The target is a Uma2 family endonuclease from Eubacteriales, possibly one domain of it, and the starting design is an 84-residue helical minibinder.

Target sequence: MTIEEMKKKKTEKGYTNEMLSKLSGVPLGTVQKIMSGETTAPRKLTIDALSKVLGDGLVDYTKVTYPESGMVSETAVAYSAEGGKKRYTIDDYYAIPDDRRVELIDGVIYDMGAPSLTHQRILGDLFVLFRECASKHNMPCEVYLSPCDVRLDKDNYTMVQPDLLVICGEYDENGIRYEGAPEMVVEILSPSSRSKDMVLKLYKYQNAGVKEYWIIDSKHRTVYVHEFMDEDYAPKQYDFDAEIPVGISGGKCSIDFSKVRA

Starting binder: GKERQIKILKGILEFIQKFVREEVGDEDVVEEFMEEVAEGEEDIEEILAYFDGLSEDSVILMTLYFIVHKRIVKLVQELKDELQ

Backbone model:
Amino acid sequence: MTIEEMKKKKTEKGYTNEMLSKLSGVPLGTVQKIMSGETTAPRKLTIDALSKVLGDGLVDYTKVTYPESGMVSETAVAYSAEGGKKRYTIDDYYAIPDDRRVELIDGVIYDMGAPSLTHQRILGDLFVLFRECASKHNMPCEVYLSPCDVRLDKDNYTMVQPDLLVICGEYDENGIRYEGAPEMVVEILSPSSRSKDMVLKLYKYQNAGVKEYWIIDSKHRTVYVHEFMDEDYAPKQYDFDAEIPVGISGGKCSIDFSKVRA
Amino acid sequence: GKERQIKILKGILEFIQKFVREEVGDEDVVEEFMEEVAEGEEDIEEILAYFDGLSEDSVILMTLYFIVHKRIVKLVQELKDELQ
């Protein structure tokens, strides 16, 4: 939307500068300078905020414009007893360009950090070790790496991309995503999403029926293991020198984590 | 069954509680929050409104604590209803 179009729409809607400022979140002084012509090249963020209120901007759907300060309250709103509204859908997820990596969890978009070379090395070593486990013990399981879309809850509101997943059953090998809960998921923590990966995904994977969930914290050199099928479930924790049992193998194999070049 | 699910969720709740304490840091805030959740009278948004300056991670963790707690309470009640 151009500045002239904004002035026209503002007049049509009967908004004062003060009303437009309040509704858009743009400071009043900035709105005044734009409408007076004092500012002729406002920032794109300012144009987008005003265009949203005035209702006639070209919406660049490649930008998720969800409020930065409102992100925390959105999680609370998503699970509120009164409002439980899930803002974004899987259609919104697919509308985001591939150069922006995101996950959708219960209608909330979460940006994924770019994986470091260390993240990729750990992942590669784990892939080899899990493939060797499955092969050696003739497990009917396949091991996949991110990027791989998982429609975890089989609904319109959750699409995750686990770092590593193990699937032991029938699925559409020609499909572009996995439907439902993998038997096992492994996540390698990044600095920007630690608490969400440790706790939000723990809840989501358990609720969806994932049988085993590993969280790898390379910073603290700790592996957290959640065996949801264990009769005496409790979170387990290992250091990077441990040989860690693979619970979904029925005790047949272990991952020697000292072989993982963290 | 429901008894097993309650066991798992209680374990998960204890795990979440550990991270709430670490992220929030202020034990008085954590204790007040846990007390509000246990009373069961308010929505998570109303509970969170009592606390200023919560980090994004604190809000996520506290919200998850509330959700898991409420689910445990619901399952316990359903199990009681089945025994009547």

The binder's first helix lies across target Met198, Val199, Leu202 and Tyr233, with binder Arg4 reaching the backbone of target loop 228–230. Its fourth helix meets target Val199, Leu200, Tyr203 and the stretch around Tyr79. All structures and binding effects here are predicted from computer models, not measured.

Substitutions are always in the binder. Each variant is compared with the reference, the best design so far, and is dropped unless it becomes the new reference.

Would Phe15Leu be expected to improve affinity?

Result: No, predicted affinity stays flat. In the first helix, Phe15 rests against target Met198, Leu202, Tyr224, His226 and Pro235, whereas leucine only grazes Val199 and Leu202. The binder shifts and makes new contacts elsewhere, which may compensate.

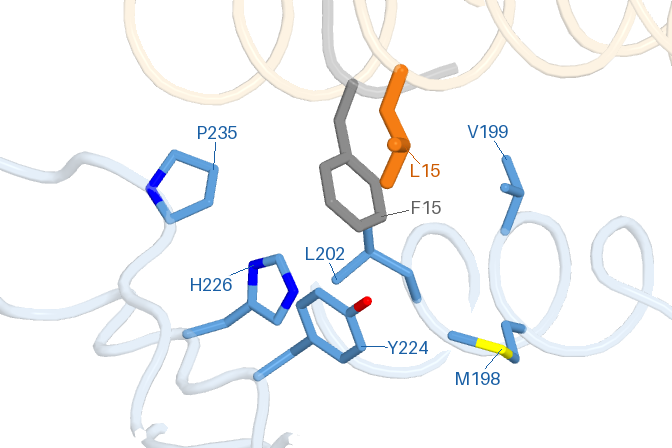
Phe15Leu near target Met198, Leu202 and Tyr224, with the old side chain gray, the new one orange and target residues blue. Dashes in these pictures mark polar contacts in a single prediction; only those that persist from model to model count as bonds in the text.

Does Tyr65Val + Arg71Asp help, hurt or do neither?

Result: It helps greatly in the model and becomes the reference. In the fourth helix, Arg71 hydrogen-bonds to target Asn207, while Asp71 bonds to and leans on target Tyr203. Neither residue at 65 makes steady contact. The binder shifts, and its Glu23 gains a salt bridge to target Arg194. Neither substitution can be credited alone.

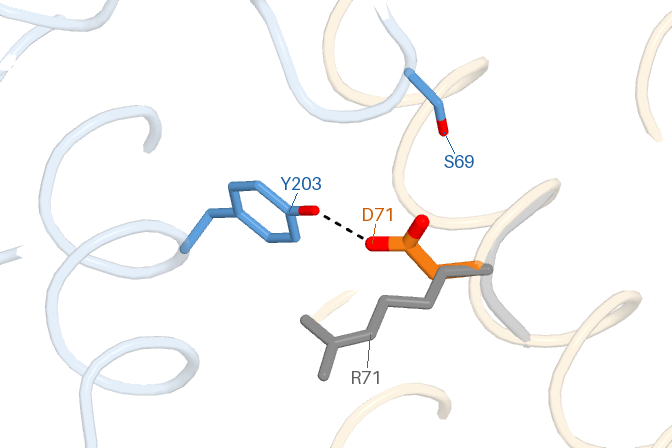
Arg71Asp near target Ser69 and Tyr203, with the old binder overlaid on the new pose.

Is Phe19Ile expected to keep, gain or lose binding?

Result: It is likely to keep it. This first-helix phenylalanine covers target Arg194, Ser195, Met198 and Val199. Isoleucine retains only Met198, but that hydrophobic contact, with small gains elsewhere, may be enough.

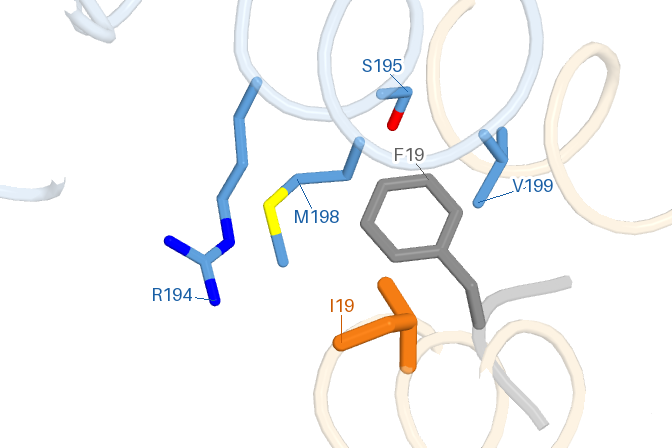
Phe19Ile beside target Arg194, Ser195, Met198 and Val199.

Could Glu23Ser + Ile67Glu boost binding?

Result: No, predicted binding drops sharply. Serine loses the first helix's salt bridge to target Arg194. In the fourth helix, Ile67 sits against target Met71, Val72 and Tyr203, while glutamate merely brushes Tyr203. Putting a charge in those hydrophobic surroundings is plausibly costly, though either substitution could be responsible.

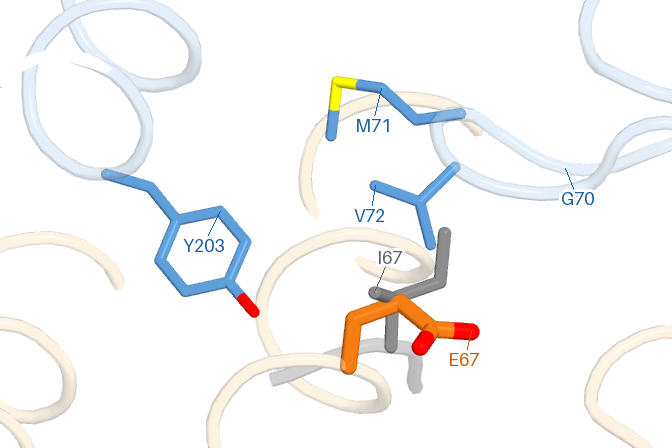
Ile67Glu beside target Met71, Val72 and Tyr203.

Does Ile12Trp + Phe19Leu hold the target more firmly than the reference does?

Result: No, much less firmly, by prediction. In the first helix, Ile12 contacts target Leu202, Gln206 and Tyr233. Tryptophan instead reaches the Met198, Tyr224 and His226 patch, Leu19 touches only Tyr224, and the binder adopts a different pose. The bulky ring may not fit the original arrangement, but its effect is not isolated.

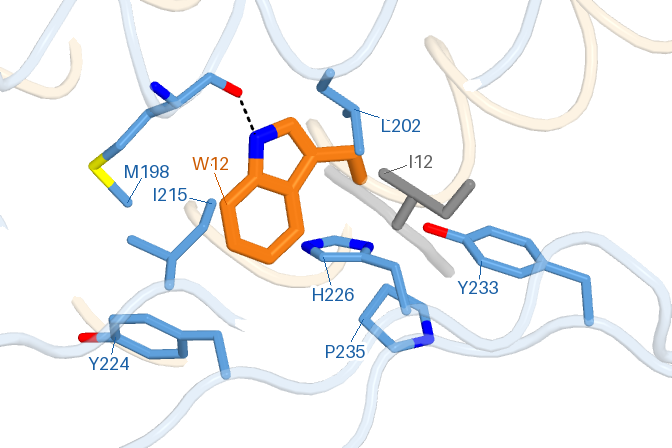
Ile12Trp among target Met198, Leu202, Tyr224 and His226.

Does Arg4Lys bind more tightly or more loosely?

Result: Neither; it is predicted to bind about as well. Arg4 hydrogen-bonds to the backbone of target Phe228 and Met229. Lysine keeps the Met229 bond and adds a salt bridge to Glu231, while binder Glu23 loses its own. The trade appears even.

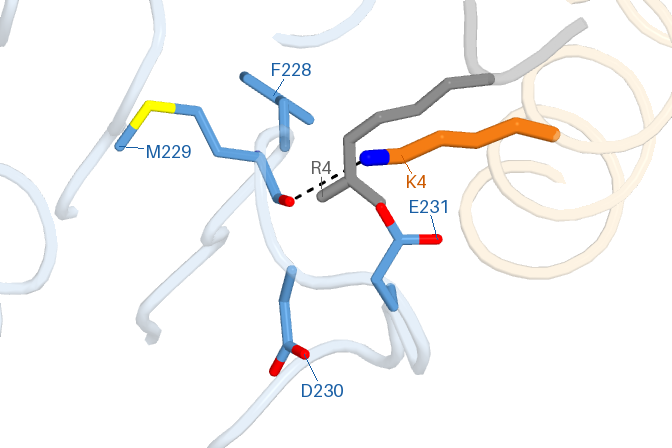
Arg4Lys beside target Phe228, Met229, Asp230 and Glu231.

Would Gly11Ser count as an affinity gain?

Result: No, computed affinity stays level. Serine settles against target Tyr233, which the first-helix glycine only skims. Binder Lys7 loses its hydrogen bond to the target Glu231 backbone, perhaps cancelling the benefit.

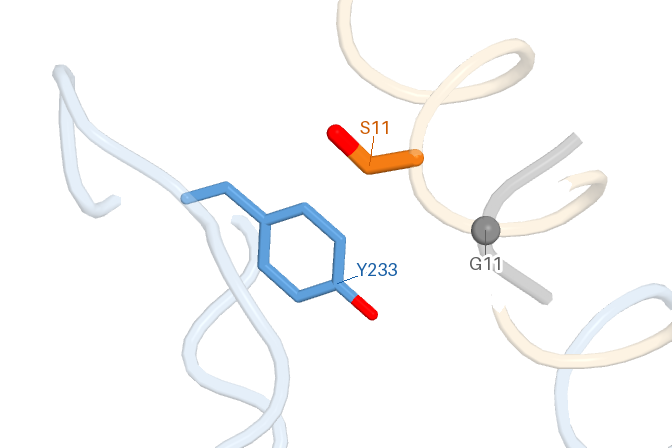
Gly11Ser next to target Tyr233.

Is Ser55Ala helpful, harmful or neutral?

Result: It is predicted to be very harmful, although the variant has no reliable pose. Ser55 has no steady target contact, so the interface does not explain this. It lies in the loop just before the fourth helix, where its hydroxyl might cap the helix and steady the fold.

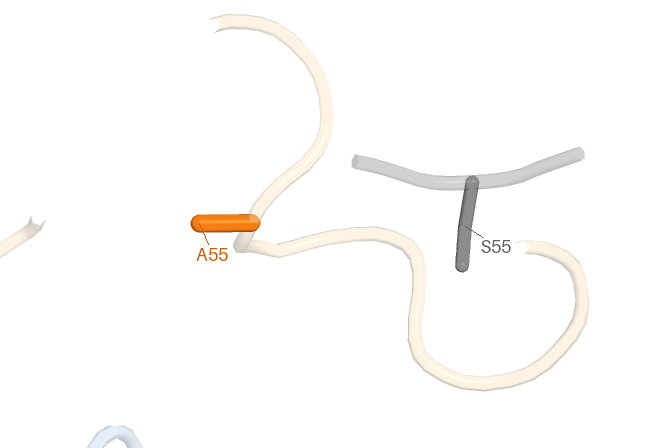
Ser55Ala overlaid on the earlier design's pose, with no target residue close enough to draw.

Should we expect Phe19Ser to keep, gain or lose binding?

Result: It is likely to lose binding. Serine gives up the ring's coverage of target Arg194, Ser195 and Met198, scarcely reaching Val199, and binder Glu23 loses its salt bridge. Unlike isoleucine, serine is probably too small and polar for this surface.

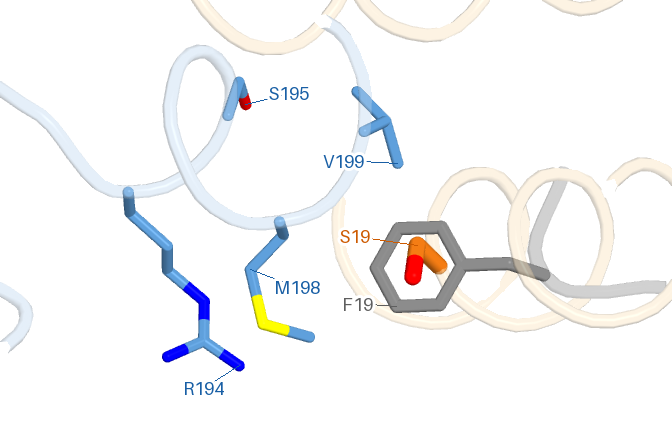
Phe19Ser beside target Arg194, Ser195, Met198 and Val199.

Could Glu56Met + Ile67Phe strengthen binding?

Result: No, modelled binding weakens. At the start of the fourth helix, methionine reaches target Ala76, where glutamate had no steady partner. Phe67 keeps target Val72 and adds Thr75, but loses Met71 and Tyr203. Leaving Tyr203 may matter, though the two substitutions cannot be separated.

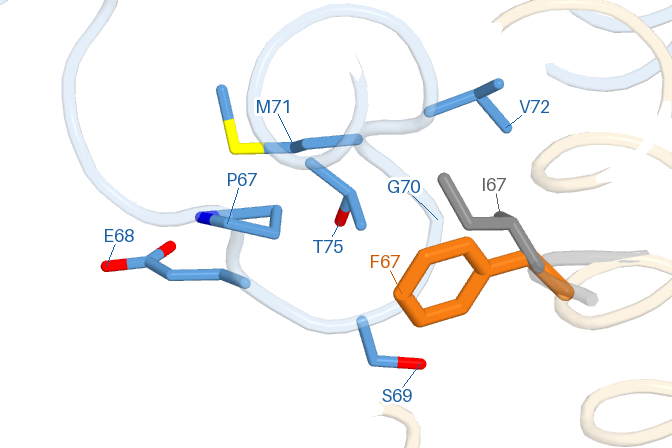
Ile67Phe near target Met71, Val72 and Thr75.

Does Glu45Trp + Glu46Leu give a firmer hold?

Result: No, the predicted hold is less firm. Neither new third-helix residue makes steady contact, and Glu46's faint touch on target Pro27 disappears. The salt bridge to target Arg194 passes from binder Glu23 to Glu22. These contacts do not clearly explain the loss.

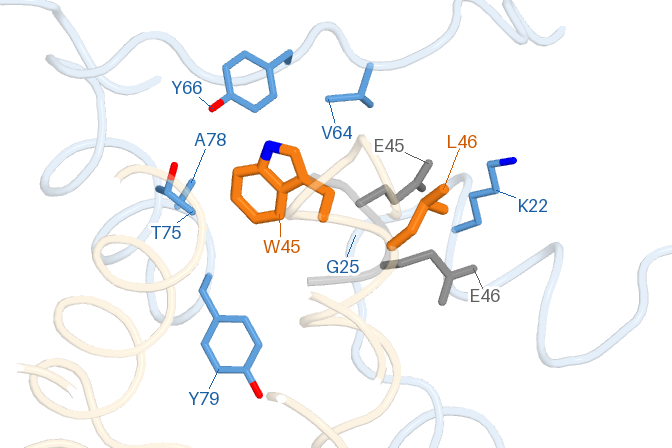
Glu45Trp + Glu46Leu near target Tyr66, Thr75 and Tyr79.

Is Leu64Met tighter or looser than the reference?

Result: It is predicted to be tighter and becomes the reference. Both fourth-helix side chains contact target Val199 and Tyr203, but methionine exchanges Val72 for Leu200. Its flexible, unbranched chain may fit this hydrophobic surface better. The gain comes despite the loss of binder Glu23's salt bridge.

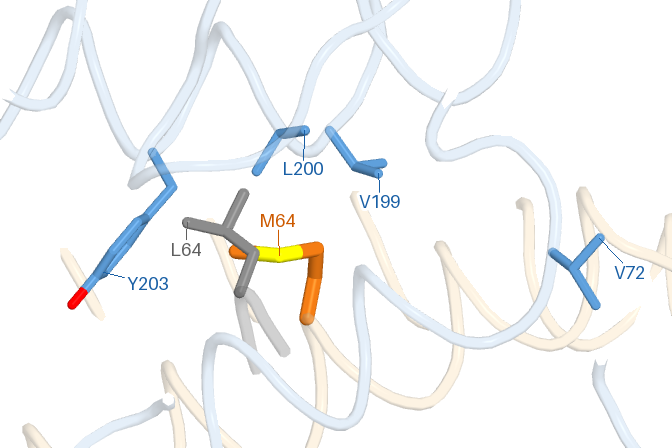
Leu64Met among target Val72, Val199, Leu200 and Tyr203.

Would Thr63Met raise affinity?

Result: No, predicted affinity is about the same. This fourth-helix position keeps target Tyr79 and swaps Thr75 for Ala76. Binder Glu23 regains its salt bridge while Glu45 loses contacts, suggesting a rearrangement without net benefit.

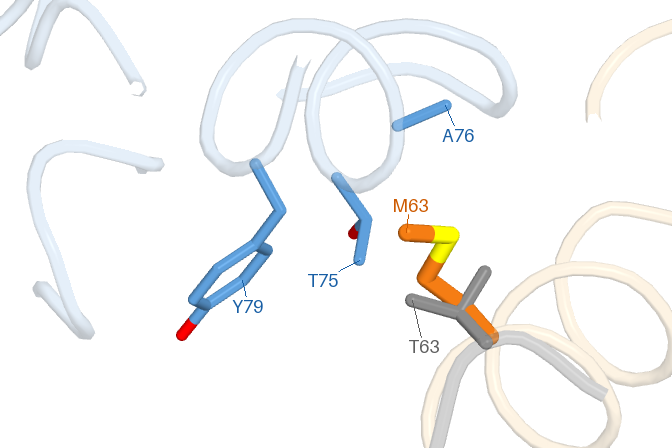
Thr63Met beside target Thr75, Ala76 and Tyr79.

Does Phe19Gly help, hurt or leave things unchanged?

Result: It hurts predicted binding. In the current reference, Phe19 rests on target Met198 and Tyr224, and glycine has no steady contact. As with serine, lost hydrophobic bulk is a likely cause, and glycine may also loosen the helix.

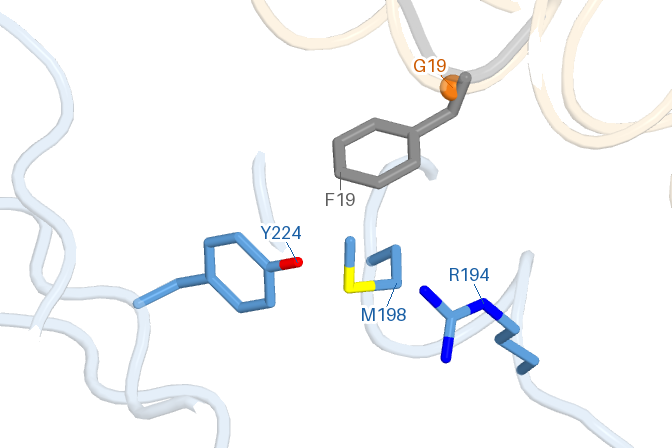
Phe19Gly near target Arg194, Met198 and Tyr224.

Is Asp71Tyr likely to keep, gain or lose binding?

Result: It is expected to keep it. Tyrosine still lies against target Tyr203 but lacks aspartate's hydrogen bond. Neither that bond nor the negative charge seems essential, although contacts also change elsewhere as the binder shifts.

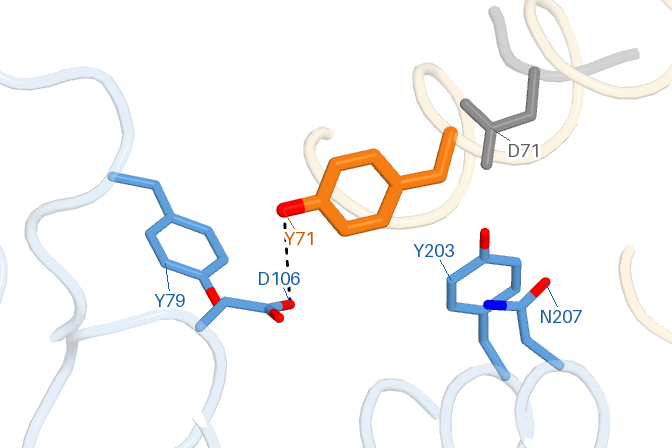
Asp71Tyr near target Tyr79, Tyr203 and Asn207.

Could Arg4His boost binding?

Result: Yes, predicted binding improves, and this becomes the reference. Histidine keeps arginine's hydrogen bonds to the backbone of target Phe228 and Asp230, loses the one to Met229, and rests against Glu231. Binder Ile8 also reaches target Phe228. Since lysine gave no gain, the compact ring may suit this loop better than a long, charged chain.

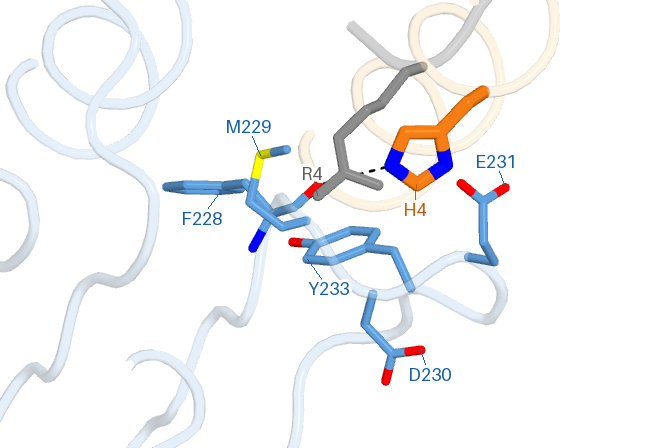
Arg4His beside target Phe228, Asp230 and Glu231, with the old binder overlaid on the new pose.

The best design carries Arg4His + Leu64Met + Tyr65Val + Arg71Asp. It is predicted to bind far better than the start, with a confidently modelled interface.

Final binder: GKEHQIKILKGILEFIQKFVREEVGDEDVVEEFMEEVAEGEEDIEEILAYFDGLSEDSVILMTMVFIVHKDIVKLVQELKDELQ

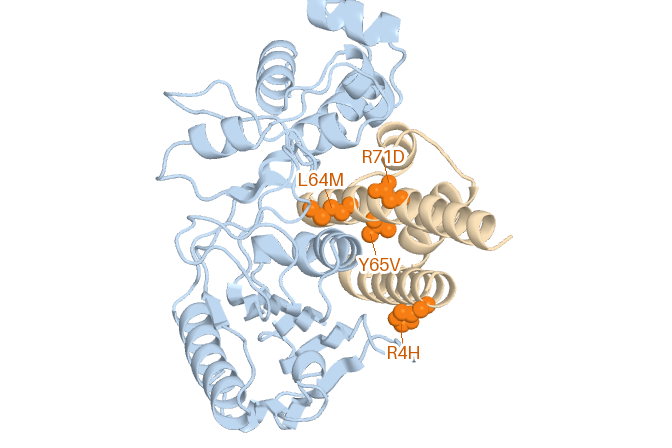
The final complex, with the target pale blue, the binder pale orange and side chains that differ from the start as orange spheres.

The predictions favor hydrophobic coverage of the target helix bearing Met198, Val199, Leu200, Leu202 and Tyr203. Binder positions 8, 12, 15, 16 and 19 supply it from the first helix, and 64, 65 and 68 from the fourth. Position 19 wants a sizeable nonpolar side chain such as phenylalanine or isoleucine, and 64 prefers methionine to leucine. Position 15 tolerated leucine in the starting design.

At the edges, the models favor histidine at binder position 4, hydrogen-bonding to the target's loop backbone, and accept aspartate or tyrosine at 71 against target Tyr203. Val65 arrived with Asp71, so its own contribution is unknown. The salt bridge from binder Glu23 appears dispensable.

The predictions argue against serine or glycine at binder position 19 and, less certainly, against replacing Ser55 with alanine. Tryptophan at 12, glutamate or phenylalanine at 67, and hydrophobic residues at 45 and 46 also deserve caution, though each fared poorly only as part of a pair.